Target, the yeast ubiquitin-like protein Mdy2: MAHHHHHHVDDDDKMDNAAVHLTLKKIQAPKFSIEHDFSPSDTILQIKQHLISEEKASHISEIKLLLKGKVLHDNLFLSDLKVTPANSTITVMIKPNP

Starting antibody Fv, VH and VL: VH: EVQLQQSGAELVKPGASVKLSCKASGYTFTDHDMHWVKQRPGQGLEWIGLIDPKDDITYYNEKFKTRATLTVDKSSSTAYMQLSSLTSEDSAVYYCARGSGNRYYSYLDVWGTGTTVTVSS VL: QIVLTQSPALMAASPGEKVTITCSVSSSISSSYLHWYQQKSETSPKPWIYGASNLVSGVPIRFSGSGSGTSYSLTISSLEAEDAATYYCQQTLDLPLTFGGGTKLEIK

Predicted complex (target, then binder):
Amino acid sequence: MAHHHHHHVDDDDKMDNAAVHLTLKKIQAPKFSIEHDFSPSDTILQIKQHLISEEKASHISEIKLLLKGKVLHDNLFLSDLKVTPANSTITVMIKPNP
Amino acid sequence: EVQLQQSGAELVKPGASVKLSCKASGYTFTDHDMHWVKQRPGQGLEWIGLIDPKDDITYYNEKFKTRATLTVDKSSSTAYMQLSSLTSEDSAVYYCARGSGNRYYSYLDVWGTGTTVTVSS
Amino acid sequence: QIVLTQSPALMAASPGEKVTITCSVSSSISSSYLHWYQQKSETSPKPWIYGASNLVSGVPIRFSGSGSGTSYSLTISSLEAEDAATYYCQQTLDLPLTFGGGTKLEIK
Repeated sequence: MAHHHHHHVDDDDKMDNAAVHLTLKKIQAPKFSIEHDFSPSDTILQIKQHLISEEKASHISEIKLLLKGKVLHDNLFLSDLKVTPANSTITVMIKPNP
Repeated sequence: EVQLQQSGAELVKPGASVKLSCKASGYTFTDHDMHWVKQRPGQGLEWIGLIDPKDDITYYNEKFKTRATLTVDKSSSTAYMQLSSLTSEDSAVYYCARGSGNRYYSYLDVWGTGTTVTVSS
Repeated sequence: QIVLTQSPALMAASPGEKVTITCSVSSSISSSYLHWYQQKSETSPKPWIYGASNLVSGVPIRFSGSGSGTSYSLTISSLEAEDAATYYCQQTLDLPLTFGGGTKLEIK
């Protein structure tokens, strides 16, 4: 199957630029779980910026992201993550702001 | 009736490992986080960590992170905690406790029966 | 991590007396994240009050909770013998989850 709904843009125009689908899950109260598609050329910073745009945090410095227990640094490219469809959940920790 | 039934008392030697079980019933196992809490004799409550049965995401209190492992078996609605390299300081009652499922309050709304672990030479 | 300090650690009171137990929190939190548990000798803790002031179903109305920011309390308006227990406050705002040291309440 072409991996999209019909459109005049076909699958070959996407090349190897497939989206990185991530689940962003905050395990502290208040809890949330949201999904978003990123580019492989995005960095961890773009995940943090997305969380701010979704009003989940106020500032980049409040956000810590983890994958498999390891802290992910802002400059890391998403293409360098070893995510799979079965293991695409990023743990979100946000500095408490009562 | 929501229940968390824990495995029986353990008597172990220093340096050994123990794996404690917590059988859940009366609710949808994957809808609630499972927490583990330690209580030494005559002392207060100390949080060890949590696991979400839905996706196996864990988070540990740093004090226990190198020695505790939380797992679940969804098919049997059972949570496990393995604690390694035991010392006399690990002699305690260990509770499993269910998170309330409310994203704001998140208190521990059902507690297991507790498992007494005694570490003796 | 957020530290909870309970006071007093141990107290005794007579039936019918008003009892107040306090929980001090090391940084300000919303009352939604402050909870209380009752634990009787040889038993598991029971949820008692959640979100600072909401009684868990089945908790007698002589119990109440109040507070905000860094200062919270549990009050028993008229102490009964079955209230003898250790009471723990807990915060759920941040990980690790933390408990107060407990207040052991005895009946004179």

The site centered on a target loop running from Ile27 to Lys31, with strand residues Lys25, Thr89 and Met93 alongside and Pro96 near the C-terminus. Numbering is sequential along each chain. Binder residues are marked VH or VL, and unmarked residues belong to the target. All structures and binding effects described here were inferred by computation, not observed.

In the starting model, VH Asp52 and VH Asp55 formed salt bridges with Lys25, and VH Asp33 formed one with Lys31. VH Tyr59 and VL Leu95 lay against Ile27 and Met93, while VH Tyr104 and VL Tyr33 covered Pro30 and Ala29. Each trial changed the template, meaning the best design up to that point, and was compared with it.

The first trial made VH I57N/R103S, and all told, this variant was predicted to bind much more weakly. VH Ile57 had rested on Thr89, and VH Arg103 had lain against Lys31 and hydrogen-bonded to its backbone. The variant could not be placed reliably on the target. Both replacements offered less nonpolar surface, a possible cause, and neither was kept.

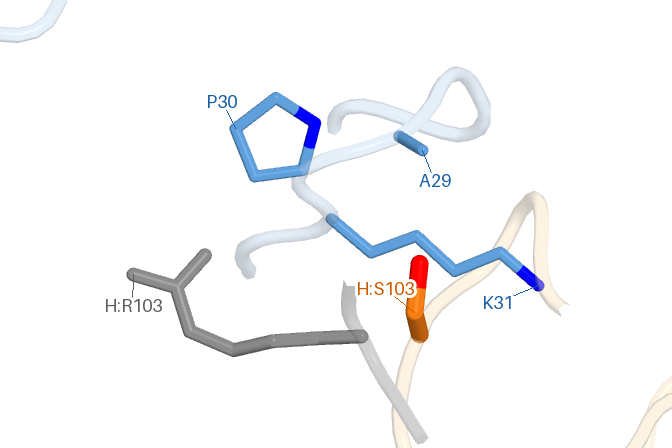
VH R103S overlaid on the template pose near Ala29, Pro30 and Lys31, with the old side chain gray, the new one orange and target residues blue. Only one of the repeated predictions is pictured each time, with dashes for its possible hydrogen bonds; the text follows the consensus of the predictions, so the two can differ.

With VH D55W and VL T92L, the modelled binder held the target far less firmly. VH Asp55 had paired with Lys25, whereas VL Thr92 only grazed Ala29. No dependable pose emerged. Trading a small acid for a bulky, neutral indole beside a lysine was the likelier problem, though it was not tested alone.

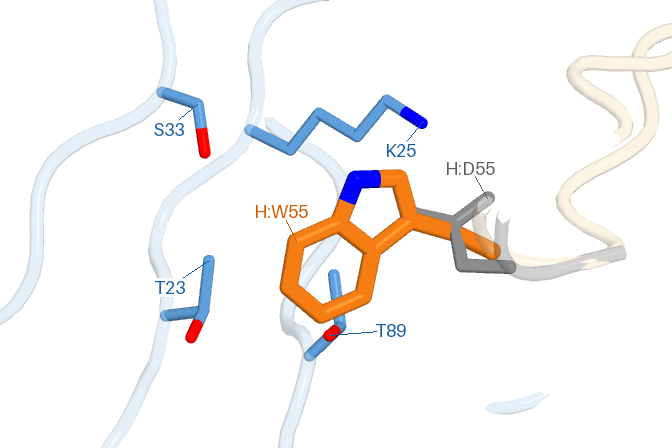
VH D55W overlaid on the template pose, with Thr23, Lys25 and Thr89.

VH I57H/Y104L sharply reduced predicted binding. The original side chains had packed against Thr89 and Pro30 respectively, and the variant's position on the target was uncertain. Aromatic rings stack well on proline, so leucine may have been a poor substitute for VH Tyr104, but the more polar histidine could also have contributed.

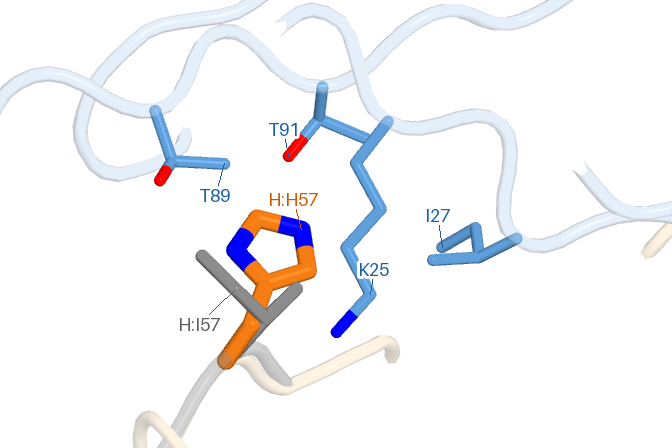
VH I57H overlaid on the template pose, with Lys25, Ile27, Thr89 and Thr91.

For the mutant carrying VH S106Y and VL D94E/L95W, computed binding was greatly diminished. VH Ser106 had just brushed Ala29 and Lys31. In CDR-L3, VL Asp94 had hydrogen-bonded to Gln28 and leaned on Pro96, and VL Leu95 had sat against Ile27, Gln28 and Met93. All the replacements were larger, so crowding might explain why no credible complex was found.

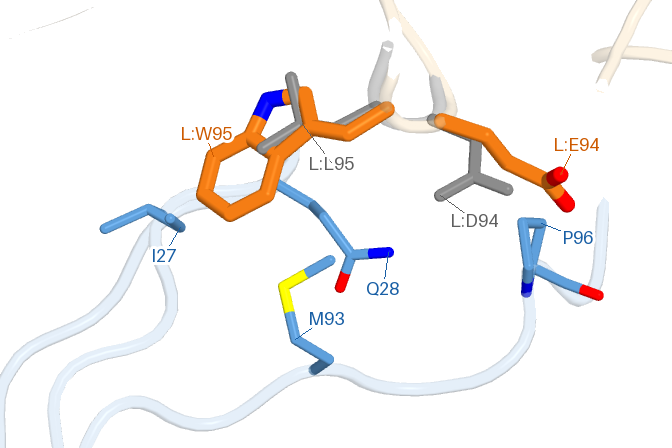
VL D94E/L95W overlaid on the template pose, with Ile27, Gln28, Met93 and Pro96.

The VH D52Y/S106A variant was predicted to bind the target much more weakly. It gave up the salt bridge from VH Asp52 to Lys25 and trimmed a serine that had made only glancing contact. Without a trustworthy pose, the lost charge could not be separated from the tyrosine's bulk or the second change. The starting design remained the template.

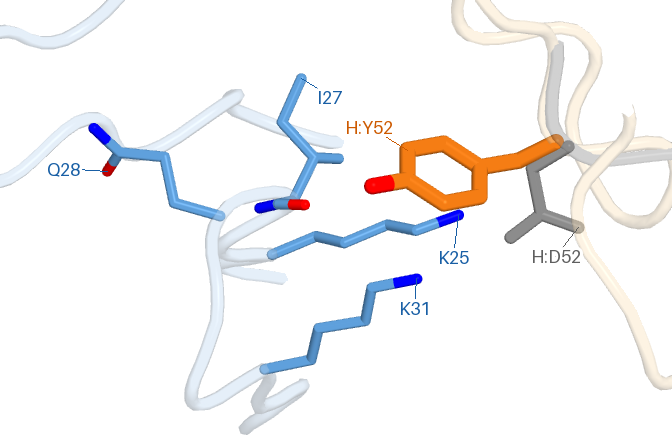
VH D52Y overlaid on the template pose, with Lys25, Ile27, Gln28 and Lys31.

With VL S31T/L95F, the binder was expected to hold the target more firmly. VL Phe95 met the same residues as the leucine had, Ile27, Gln28 and Met93, and VH Ile57 now packed against Ile27 too. VL position 31 made no lasting contact before or after. A flat, nonpolar ring plausibly covered this largely hydrophobic patch more fully, although the changes were only assessed together. Both entered the template.

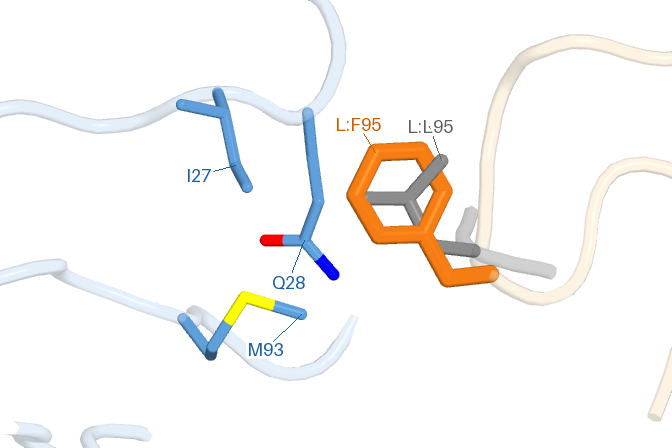
VL L95F with Ile27, Gln28 and Met93.

Combining VH Y104L/S106Y with VL Y33I cut predicted binding severely. In the template, VH Tyr104 lay on Pro30, VL Tyr33 on Ala29 and Pro30, and VH Ser106 lightly touched the same loop. The variant had no well-defined pose. Removing the rings around the proline while inserting one where a serine had sufficed may have spoiled the fit to this loop.

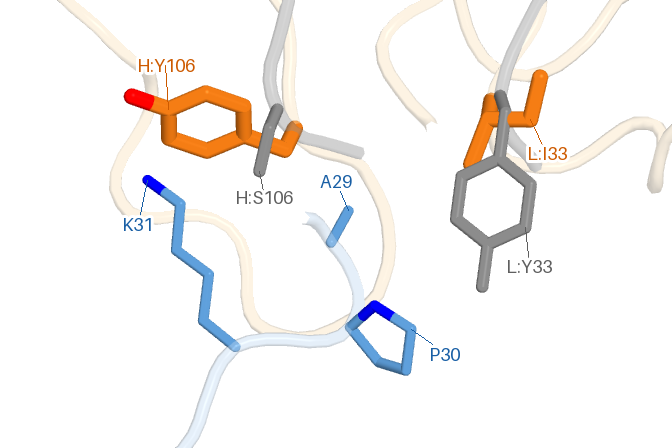
VH S106Y and VL Y33I overlaid on the template pose, with Ala29, Pro30 and Lys31.

In the mutant with VH L50T and VL D94L, modelled binding was strongly diminished. VL Leu94 still reached Pro96 but could not hydrogen-bond to Gln28 as the aspartate had. VH Thr50 lost the leucine's faint contact with Ile27, and VH Tyr59 also came off that residue. Thinner packing around Ile27 may have mattered as much as the missing hydrogen bond, or more.

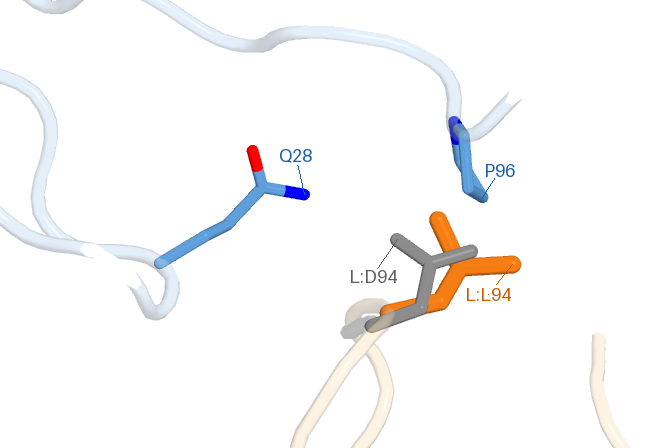
VL D94L with Gln28 and Pro96.

All told, VH D33Y with VL S28A was predicted to bind far more weakly. VH Asp33 had supplied the salt bridge to Lys31, while VL Ser28 merely skimmed Pro98. No reliable binding mode was found. Replacing the lysine's charge partner with a large neutral ring seemed the more probable cause.

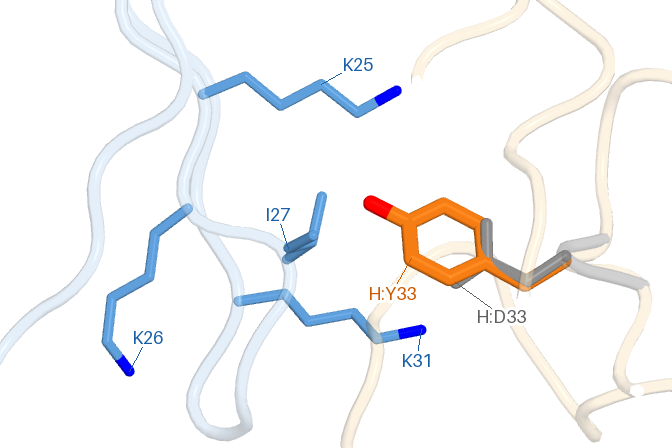
VH D33Y overlaid on the template pose, with Lys25, Lys26, Ile27 and Lys31.

With VL S28Y/F95Y, the computed hold on the target was much looser. VL Phe95 had packed against Ile27, Gln28 and Met93, and VL Ser28 had been at the rim by Pro98. The variant's placement was unresolved. An added hydroxyl can be costly on a nonpolar patch, but the large new side chain at the rim was also a suspect.

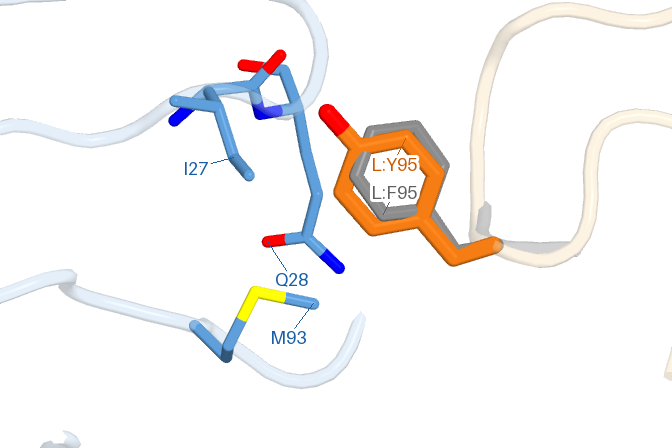
VL F95Y overlaid on the template pose, with Ile27, Gln28 and Met93.

VH D52I/N102D boosted predicted binding. VH Ile52 exchanged the aspartate's salt bridge to Lys25 for packing on Ile27, and VH Asp55 gained a hydrogen bond and packing with Thr89. VH Asp102 only grazed Lys31, as the asparagine had, though its charge may have suited that lysine. Meanwhile VH Ile57 eased off Ile27 and VL Asp94 lost its hydrogen bond to Gln28.

Neither that bond nor the acid at VH position 52 was therefore essential in the model, which suggested that the earlier tyrosine there had suffered from its shape or its partner change. The pair became part of the template.

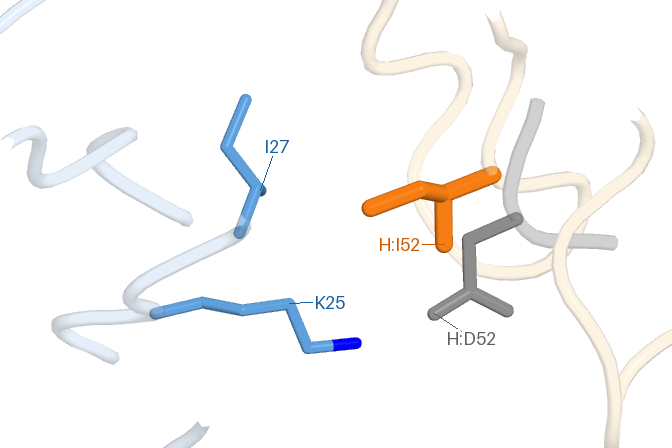
VH D52I with Lys25 and Ile27.

For VH I57L with VL Y33I/D94F, predicted binding was greatly diminished. VH Ile57 had by now only light contacts, with Lys25, Ile27, Thr89 and Thr91, while VL Tyr33 rested on Ala29 and VL Asp94 on Pro96. The modelled pose was too uncertain to interpret. VL Y33I had again appeared in a weak variant, but again with other changes.

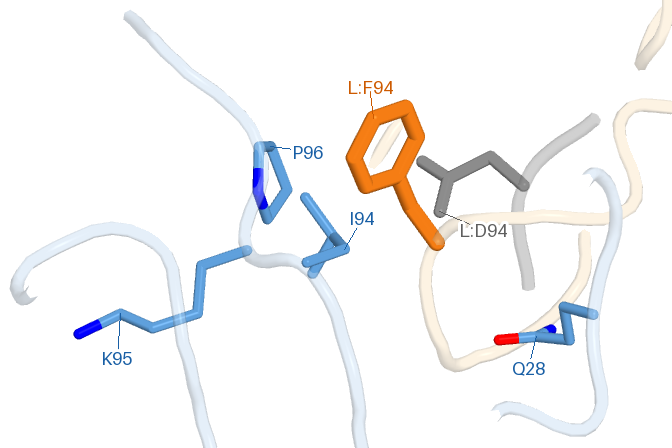
VL D94F with Gln28, Ile94, Lys95 and Pro96.

The variant with VH K54E/D102W and VL F95M was expected to bind much more weakly. The old VH side chains had been in slight contact with Lys25 and Lys31 respectively, and VL Phe95 had covered the Ile27 and Met93 patch. No convincing pose resulted. Flexible methionine may have fitted less well than the ring, or tryptophan may have crowded Lys31.

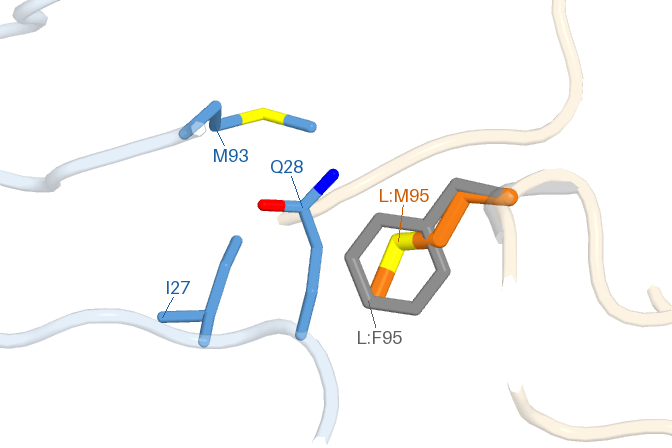
VL F95M overlaid on the template pose, with Ile27, Gln28 and Met93.

With VH I57F and VL Y33N/L93Q, the modelled binder held the target far less firmly. VH Phe57 packed on Ile27, Leu66 and Thr91, and VL Asp94 found a salt bridge with Lys95. However, VH Asp33 lost its salt bridge to Lys31 and VH Asp55 its bridge to Lys25. The polar VL Asn33 and VL Gln93 only brushed Ala29 and Pro96, where their predecessors had packed. The new contacts apparently could not make up for these losses.

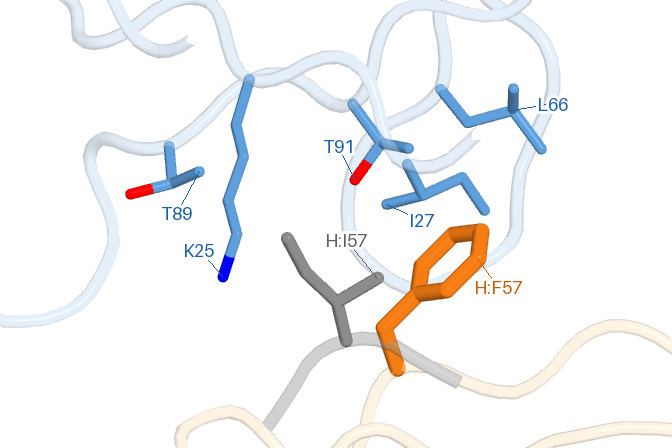
VH I57F with Lys25, Ile27, Leu66, Thr89 and Thr91.

VH D31N/D109E together with VL L97Y raised predicted binding. None of these positions touched the target consistently before or after, so the contacts did not explain the gain. An indirect effect on loop shape or VH–VL pairing was conceivable. All three changes were carried into the template.

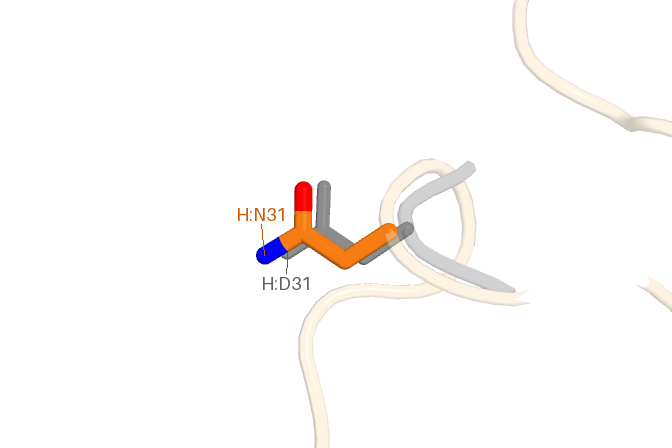
VH D31N, with no target residue near enough to be drawn.

In the mutant with VH K54Y and VL Y33S/L93M, computed binding was diminished. VL Ser33 no longer reached Ala29, VH Tyr54 lost the lysine's slight contact with Lys25, and VH Asp55 let go of Thr89. On the other hand, VL Met93 kept the leucine's packing on Pro96 and Pro98 and added Asn97, while VH Ile57 returned to Ile27. The losses at Ala29 and Thr89 probably outweighed these gains.

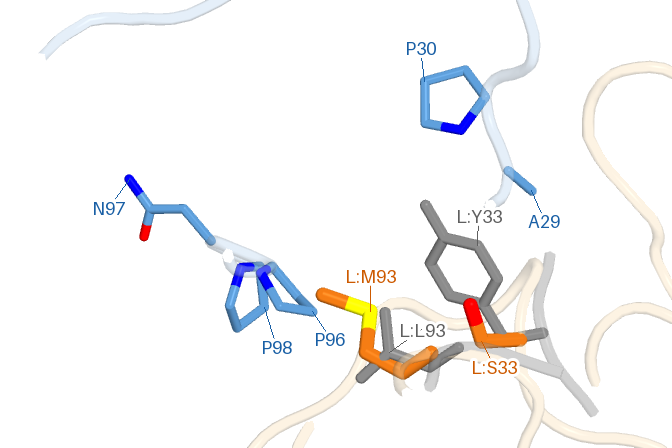
VL Y33S/L93M with Ala29, Pro30, Pro96, Asn97 and Pro98.

All told, VH D55N with VL L93N was predicted to bind much more weakly. VH Asp55 had engaged both Lys25 and Thr89, and VL Leu93 had lain against Pro96 and Pro98. The variant could not be positioned with confidence. Asparagine preserves the aspartate's shape without its charge, and is a small, polar substitute for leucine beside prolines, so either change could have been responsible.

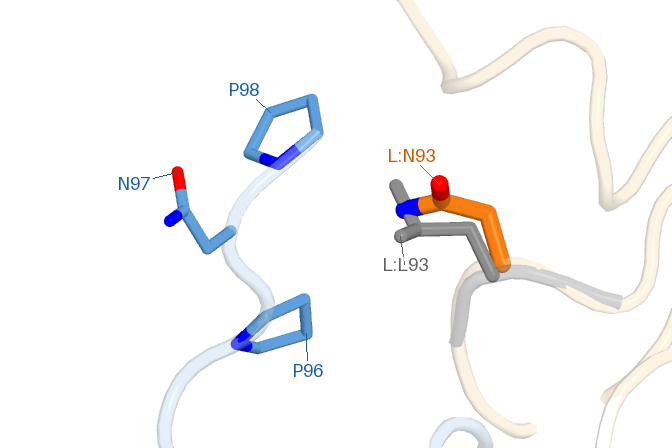
VL L93N overlaid on the template pose, with Pro96, Asn97 and Pro98.

The best design overall carried VH D31N/D52I/N102D/D109E and VL S31T/L95F/L97Y. It had a confidently modelled interface and was predicted to bind far better than the starting design.

Final sequence: VH: EVQLQQSGAELVKPGASVKLSCKASGYTFTNHDMHWVKQRPGQGLEWIGLIIPKDDITYYNEKFKTRATLTVDKSSSTAYMQLSSLTSEDSAVYYCARGSGDRYYSYLEVWGTGTTVTVSS VL: QIVLTQSPALMAASPGEKVTITCSVSSSISTSYLHWYQQKSETSPKPWIYGASNLVSGVPIRFSGSGSGTSYSLTISSLEAEDAATYYCQQTLDFPYTFGGGTKLEIK

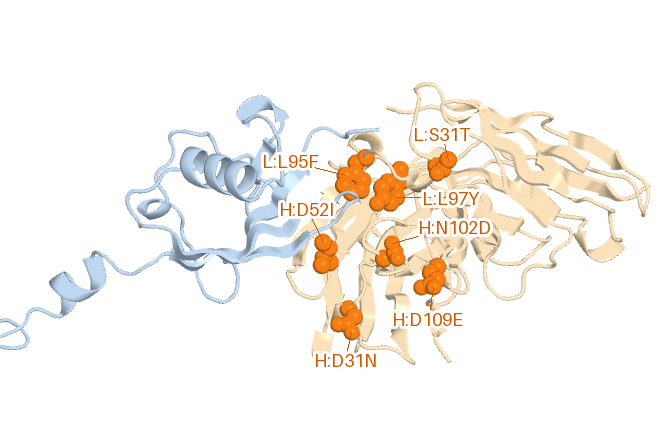
The whole final complex, with the target pale blue, the binder pale orange and side chains that differ from the start shown as orange spheres.

For this target, the predictions favored a nonpolar center flanked by acids. Ile27 and Met93 were best covered by VL Phe95 and VH Tyr59, with VH Ile52 packing between Ile27 and Lys25. The flanking lysines suited carboxylates, VH Asp33 for Lys31 and VH Asp55 for Lys25, the latter also bonding to Thr89. The loop at Ala29 and Pro30 favored the rings of VL Tyr33 and VH Tyr104. VH Arg103 held the Lys31 backbone, despite lying near the like charge of Lys56. Pro96 and Pro98 suited a nonpolar side chain such as VL Leu93, with VL Asp94 also resting on Pro96.

The predictions disfavored variants that neutralized VH Asp33 or VH Asp55, replaced the tyrosines on the loop, put a polar amide at VL position 93, or placed tryptophan, tyrosine or methionine at VL position 95. Since every trial combined changes, these preferences are inferences from groups of changes rather than established effects of single residues.